Mutations in a nanobody against a phage tail assembly protein

The target is a phage tail assembly protein from Pseudomonadota.

Target sequence: MKEKQTTDGADLATNQPITLDVPIVRGTTQITEVTINKPNSGALRGTRLQALIETDVDSLIRVLPRITTPNLTAAEVANLDPADLYQLSQAVAIFFLPNSVRSDFLNS

Starting nanobody, numbered sequentially along the chain: QVQLVESGGGLVQAGGSLRLSCAASGSISVIIFRGWYRQAPGKQRELVAAILGAGLKFYGDFVKGRFTISRGNAKNTVYLQMNSLSVEDTAVYYCAAVVVDDDERITLYWGQGTQVTVSS

Modelled complex:
Amino acid sequence: MKEKQTTDGADLATNQPITLDVPIVRGTTQITEVTINKPNSGALRGTRLQALIETDVDSLIRVLPRITTPNLTAAEVANLDPADLYQLSQAVAIFFLPNSVRSDFLNS
Amino acid sequence: QVQLVESGGGLVQAGGSLRLSCAASGSISVIIFRGWYRQAPGKQRELVAAILGAGLKFYGDFVKGRFTISRGNAKNTVYLQMNSLSVEDTAVYYCAAVVVDDDERITLYWGQGTQVTVSS
Repeated sequence: MKEKQTTDGADLATNQPITLDVPIVRGTTQITEVTINKPNSGALRGTRLQALIETDVDSLIRVLPRITTPNLTAAEVANLDPADLYQLSQAVAIFFLPNSVRSDFLNS
Repeated sequence: QVQLVESGGGLVQAGGSLRLSCAASGSISVIIFRGWYRQAPGKQRELVAAILGAGLKFYGDFVKGRFTISRGNAKNTVYLQMNSLSVEDTAVYYCAAVVVDDDERITLYWGQGTQVTVSS
């Protein structure tokens, strides 16, 4: 088995940093990597789980600021490159999989 | 409740192809995982292929490009196209799905399995 650890594909299945295709500019600095942290119930407040999992953009704009490191702003999420938003949304969805299923991705 | 029904299994000669189908029915809100697993006698069940969330696909290392997972026109059907089959692919193939229902409960469902037998 080839472990995906040699690629950053594992960053979709774990708390690994996700590299943005289009960095977020903050004045003279840039955010090039974002980590998705496991959401708690407070981070999900005001958001239906189903909408978040279906990659609803309004839901992601609400939740991603609460669970990203560095914390993104709602405006920054709203202006993410579409490919980057999609990648982050997939990382969020993984946290809702049962452990038995999630471990299969890591072990295959 | 969700029911998964596999079809398309059977006997095939080595080098041949089969297409497995899995239809999901019942109270389906959101499917966040769709996968195929297999279990040969005396072996552990192993992941063959999966579609995560909106479309990210994964394949077990043993697939080596021979199998393709895809969604049907209806979102509740998933296919596994299996090409270049060998006797090592003989197993019961199971469809699996993780569903989020209207109460936001997350449940893993399994089909009953379909036998795939590859003769040399």

All structures and all effects on binding described here are computed rather than measured.

1. The L56V mutation in CDR2 leaves predicted affinity about the same as in the starting nanobody, which serves as the parent. Leucine rests against target L12, whereas the shorter valine only grazes target D8 and G9. Binder V100 also loses its contact with target L49. Neither of the lost contacts appears essential, but valine offers no advantage and is not kept.

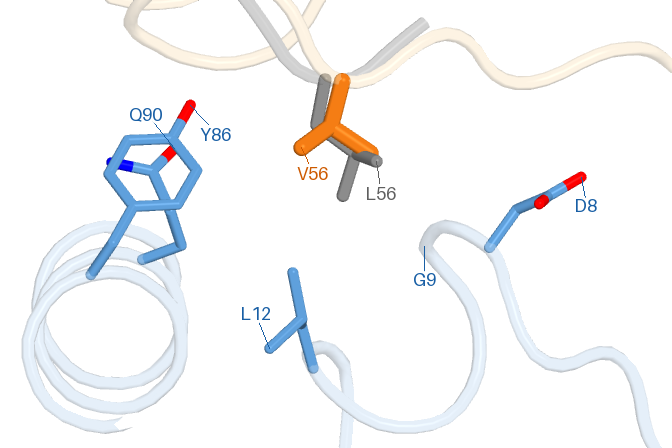
Close-up of L56V, with the old side chain in gray, the new one in orange, and target D8, G9, L12, Y86 and Q90 in blue. Here and below, any dashes link polar atoms that lie close in one sampled model; some don't hold up in repeat predictions, and the text doesn't count them.

2. With L52E, also in CDR2, predicted affinity decreases. The parent's leucine lies against the hydrophobic side chains of target I94 and F105. The variant cannot be placed reliably on the target, so its contacts are unknown. A likely difficulty is that glutamate would have to shed water from its charged group to occupy this nonpolar patch.

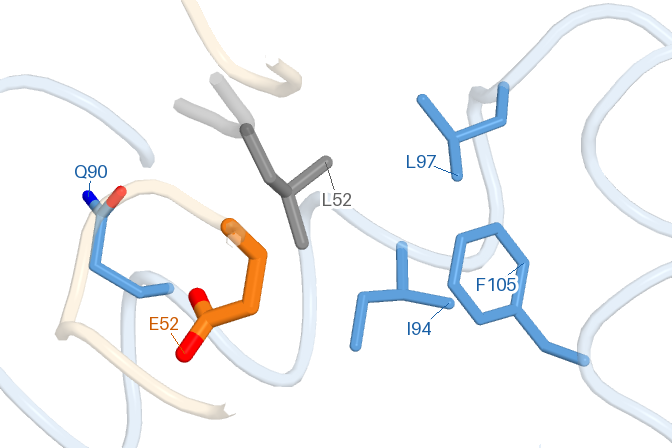
The L52E mutation, shown with target Q90, I94, L97 and F105.

3. V100A shortens a CDR3 side chain, and predicted affinity hardly moves. Valine contacts target L49 and I53, while alanine only brushes L49. Elsewhere, binder L56 gains a backbone hydrogen bond to target Y86 and packing against target Q90, but binder I32 and A50 lose touch with target F96 and F105, respectively. These gains and losses may offset one another, and the parent keeps its valine.

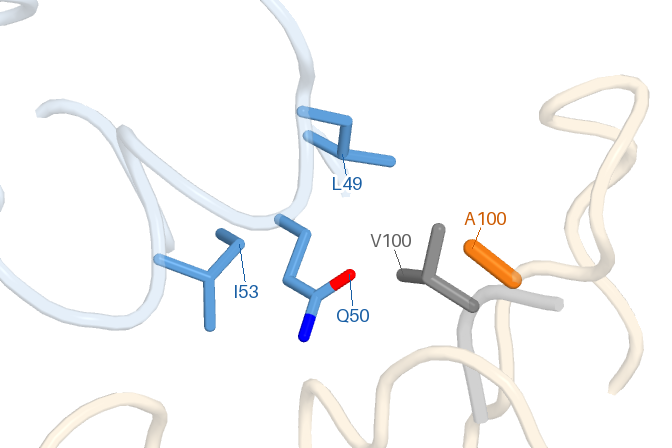
V100A alongside target L49, Q50 and I53.

4. The L52N variant shows a decrease in predicted affinity. Asparagine is close to leucine in size, but its polar amide is a poor substitute for the hydrocarbon that meets target I94 and F105. As with glutamate, the modelled complex is too uncertain to interpret. Since asparagine is neutral, the two results suggest that losing hydrophobic packing is costly even without an added charge.

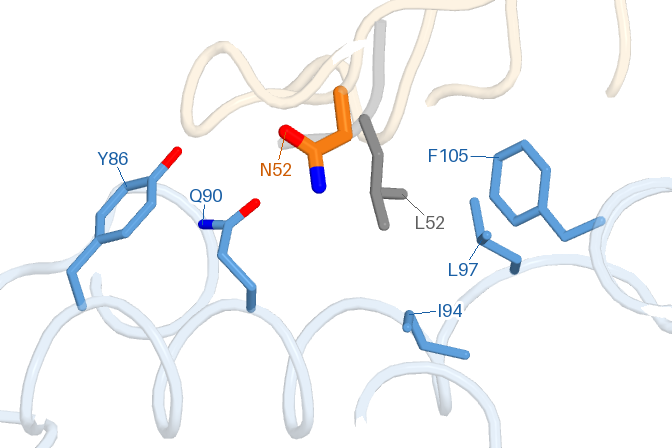
The L52N variant laid onto the parent's pose, with target Y86, Q90, I94, L97 and F105.

5. G55H adds a side chain to CDR2 with no appreciable change in predicted affinity. Glycine makes only glancing contact with target Y86 and Q90. Histidine leans against Y86 and forms a hydrogen bond with it, and binder L52 picks up target A93. The extra contacts do not explain the neutral result, and the mutation is not carried forward.

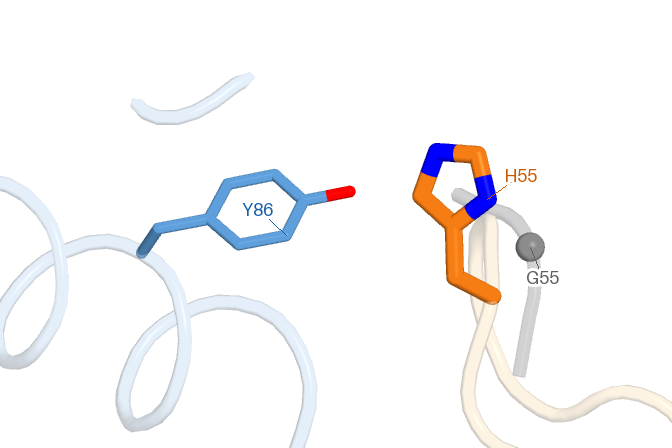
G55H shown with target Y86.

6. After D102I in CDR3, predicted affinity stays roughly level. Aspartate and isoleucine both barely reach target R48 and Q50, although binder S29 gains a hydrogen bond to Q50 in the variant. Tolerance of such a different side chain suggests that the aspartate's charge contributes little, despite the nearby arginine. The parent is retained.

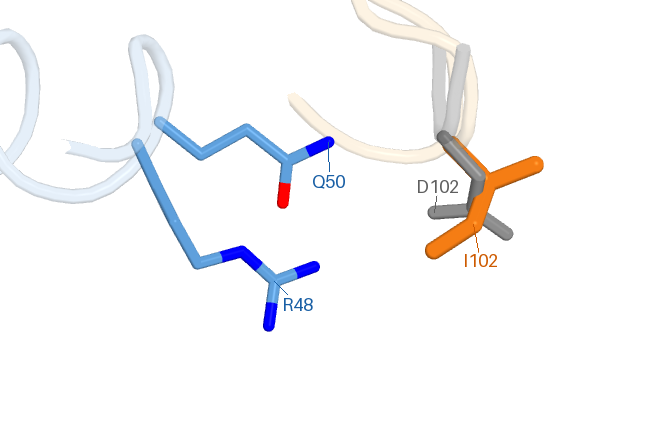
D102I with target R48 and Q50.

7. S29H in CDR1 has essentially no effect on predicted affinity. Serine just touches target Q50, and the larger histidine finds no consistent partner on the target. This position seems to lie at the margin of the interface, where there is little packing to lose. Serine stays.

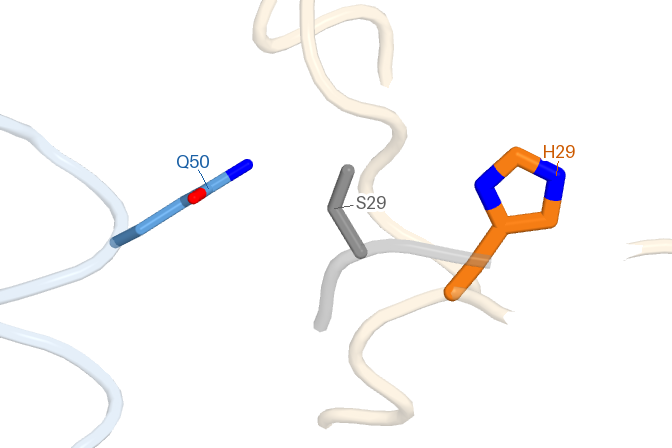
S29H in relation to target Q50.

8. When A50D is introduced into CDR2, predicted affinity decreases sharply. In the parent, alanine's methyl group sits against the ring of target F105. No dependable binding geometry emerges for the variant. Aspartate is both larger and charged, so it could crowd the ring or be denied the water it needs, and this mutation alone cannot separate those possibilities.

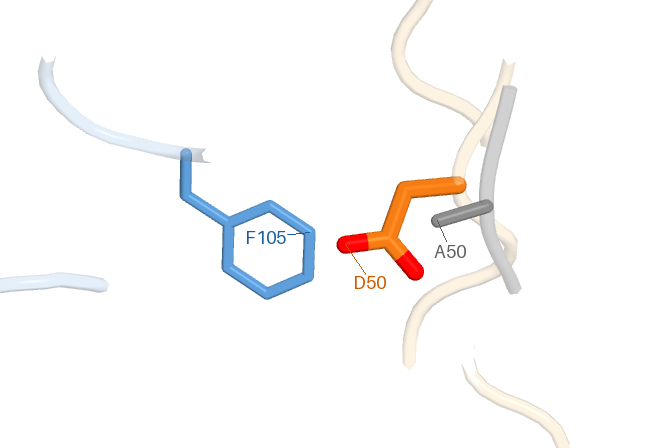
The A50D variant superimposed on the parent's pose, with target F105.

9. I32Q in CDR1 gives about the same predicted affinity as the parent. Glutamine preserves isoleucine's contacts with target I53, F96 and L97 and adds a hydrogen bond to the backbone of target A93, while binder V100 loses target L49. The new bond may only repay the cost of bringing an amide into hydrophobic surroundings. The variant is set aside.

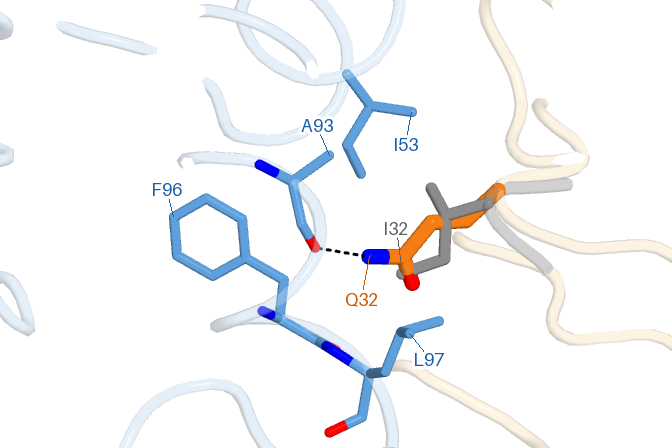
I32Q among target I53, A93, F96 and L97.

10. D102N removes a negative charge from CDR3, and predicted affinity is little changed. Where aspartate only skims target R48 and Q50, asparagine makes a backbone hydrogen bond to R48 and also hydrogen bonds to Q50. Meanwhile, binder A50 loses its packing against target F105, as does binder V100 against target L49. The polar gains may be balanced by these losses, and the starting nanobody remains the parent.

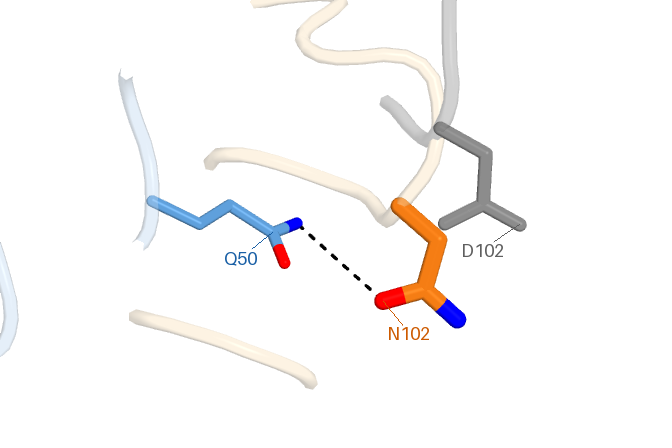
D102N shown with target Q50.

11. With F58R in CDR2, predicted affinity increases. Phenylalanine lies against target F105, and arginine keeps that packing while adding a hydrogen bond to the same residue's backbone. Its long aliphatic stem and polar tip plausibly suit a site that offers both a ring and a backbone carbonyl. Binder L52 and L56 also gain contacts with target A93 and F105, respectively, and binder S29 forms a hydrogen bond to target Q50, so the benefit may be spread across the interface. This variant becomes the parent.

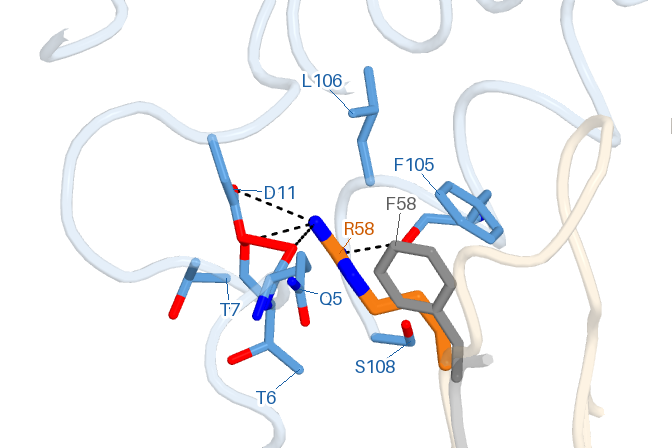
F58R with target Q5, T6, T7, D11, F105, L106 and S108.

12. Adding I31F in CDR1 increases predicted affinity over the F58R parent. Isoleucine has no consistent target contact, and phenylalanine only grazes target I53. Binder L56 gains a backbone hydrogen bond to target Y86, but binder I32 loses target F96 and binder L52 loses target A93 and L97. These contacts do not readily explain the improvement, though an effect on loop shape is possible. I31F is carried forward with F58R.

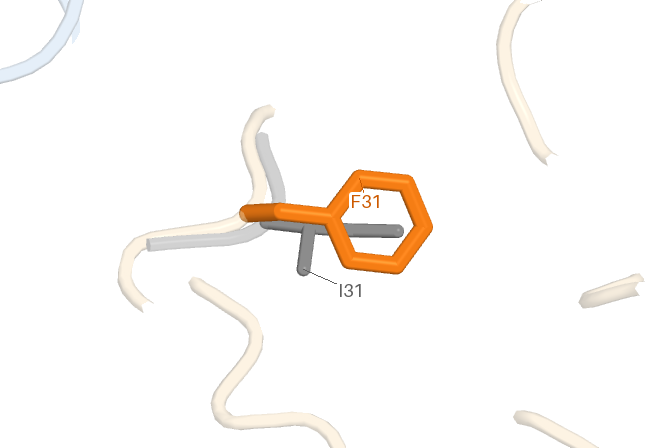
I31F, with no target residue close enough to be drawn.

13. The neighbouring mutation I32L brings an increase in predicted affinity. In the current parent, isoleucine contacts target I53 and L97, and leucine extends this to A93 and F96. Binder L52 regains target A93 and L97 and binder V100 meets target Q50, although binder V98 loses target L97. Leucine has the same size as isoleucine but branches farther from the backbone, so better shape matching is the likely reason. The parent now carries I31F, I32L and F58R.

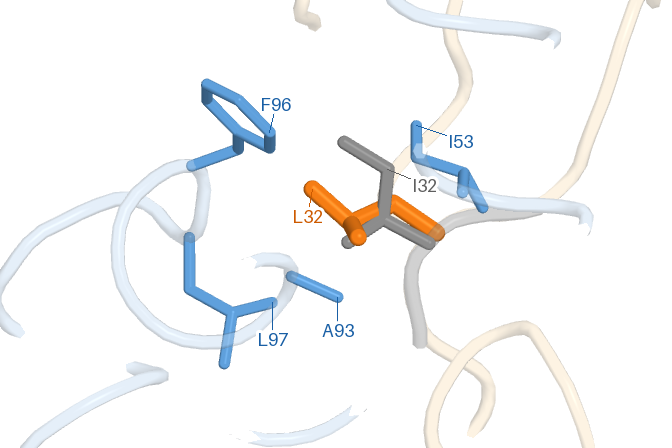
I32L with target I53, A93, F96 and L97.

14. L52T in CDR2 causes a large decrease in predicted affinity. In this parent, leucine reaches target Q90, A93, I94, L97 and F105. Threonine retains only F105, and binder L56 also loses its contact with target Q90. Shorter, more polar and branched close to the backbone, threonine apparently cannot span this largely hydrophobic helical surface.

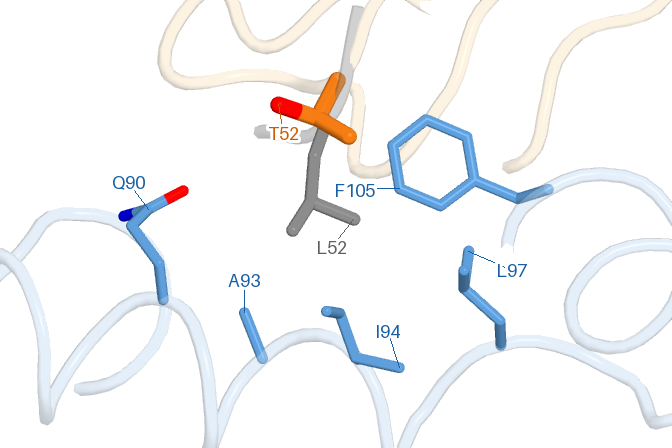
L52T among target Q90, A93, I94, L97 and F105.

15. For A54E in CDR2, predicted affinity is comparable to the parent's. Alanine sits against target Y86 and makes a backbone hydrogen bond to it, whereas glutamate has only slight contact with that tyrosine. The interaction therefore seems dispensable. Glutamate may be tolerated here, unlike at binder position 52, because it can remain in water. The parent keeps alanine.

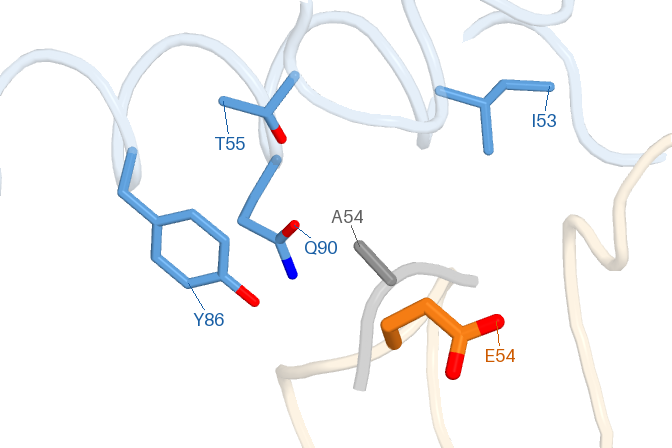
A54E with target I53, T55, Y86 and Q90.

16. L52G removes the CDR2 side chain altogether, and predicted affinity decreases steeply. Leucine's contacts with target Q90, A93, I94 and L97 disappear, leaving a faint touch on F105. CDR3 is affected too: binder V98 loses target V101, while binder V100 loses its packing and binder D101 its backbone hydrogen bond with target Q50. Glycine adds neither charge nor bulk, which points to the missing leucine packing as the main cost, perhaps compounded by a more flexible backbone.

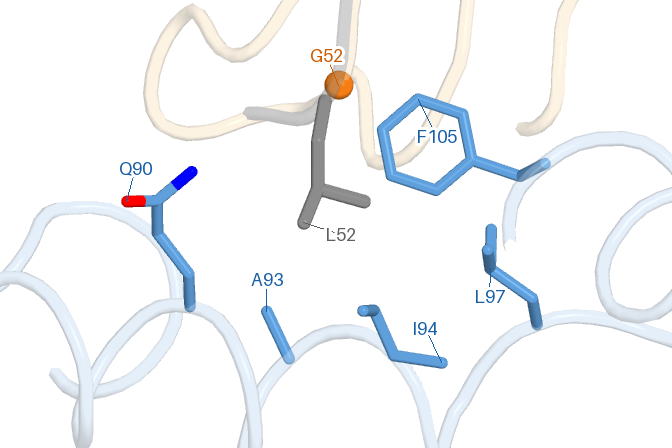
L52G shown with target Q90, A93, I94, L97 and F105.

17. With L108F in CDR3, predicted affinity holds steady. Leucine and phenylalanine both rest against target V101, and the larger ring finds no additional partner. Either hydrophobic side chain appears sufficient to cover this spot, so the parent is unchanged.

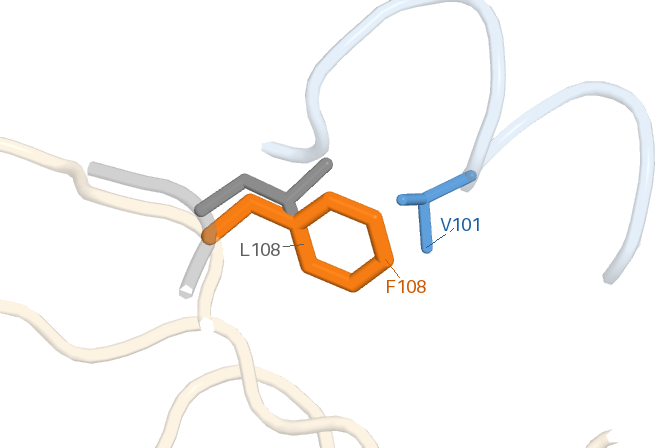
L108F beside target V101.

18. D101N, an exchange of acid for amide in CDR3, decreases predicted affinity. Both residues make a backbone hydrogen bond to target Q50, so the direct contact does not account for the difference. However, binder E104 loses its packing against target R48. Aspartate may help position the loop or provide a favorable charge near that arginine, and it is retained.

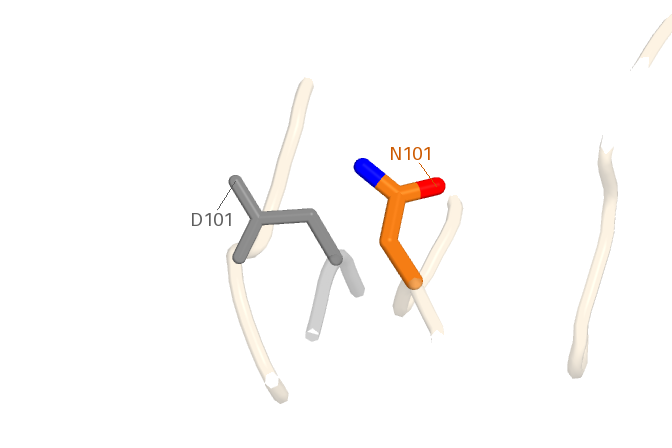
D101N, with no target residue near enough to be shown.

The best design overall is variant 13, which combines I31F, I32L and F58R. Its predicted affinity is far higher than that of the starting nanobody, and its interface is modelled with confidence.

Final sequence: QVQLVESGGGLVQAGGSLRLSCAASGSISVFLFRGWYRQAPGKQRELVAAILGAGLKRYGDFVKGRFTISRGNAKNTVYLQMNSLSVEDTAVYYCAAVVVDDDERITLYWGQGTQVTVSS

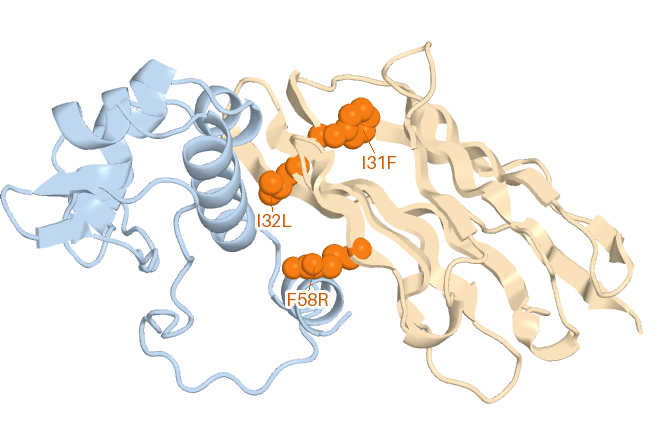
The whole final complex, with the target in pale blue, the binder in pale orange and the side chains that differ from the start as orange spheres.

The predictions favor a binder that covers the target's hydrophobic helical surface, especially I53, A93, I94, F96, L97 and F105, with closely fitting nonpolar side chains. On the binder, leucine is preferred at position 52 over every replacement tried, and at position 32 over isoleucine. Alanine suits binder position 50 beside target F105. Arginine is favored at binder position 58, although its hydrogen bond to the F105 backbone is not evident in the final model, and phenylalanine is favored at position 31 for reasons that remain unclear.

Around this core, the predictions favor aspartate at binder position 101, in a stretch of CDR3 that hydrogen bonds to target R48, L49 and Q50. Binder V30, F33 and Y37 also contact the target, but their preferences are untested. Binder positions 29, 54, 55, 56, 100, 102 and 108 tolerate the substitutions tried without a predicted gain, even where new hydrogen bonds appear. The binder changes to avoid are polar, charged or very small residues at position 52, aspartate at position 50, and asparagine in place of the acid at position 101.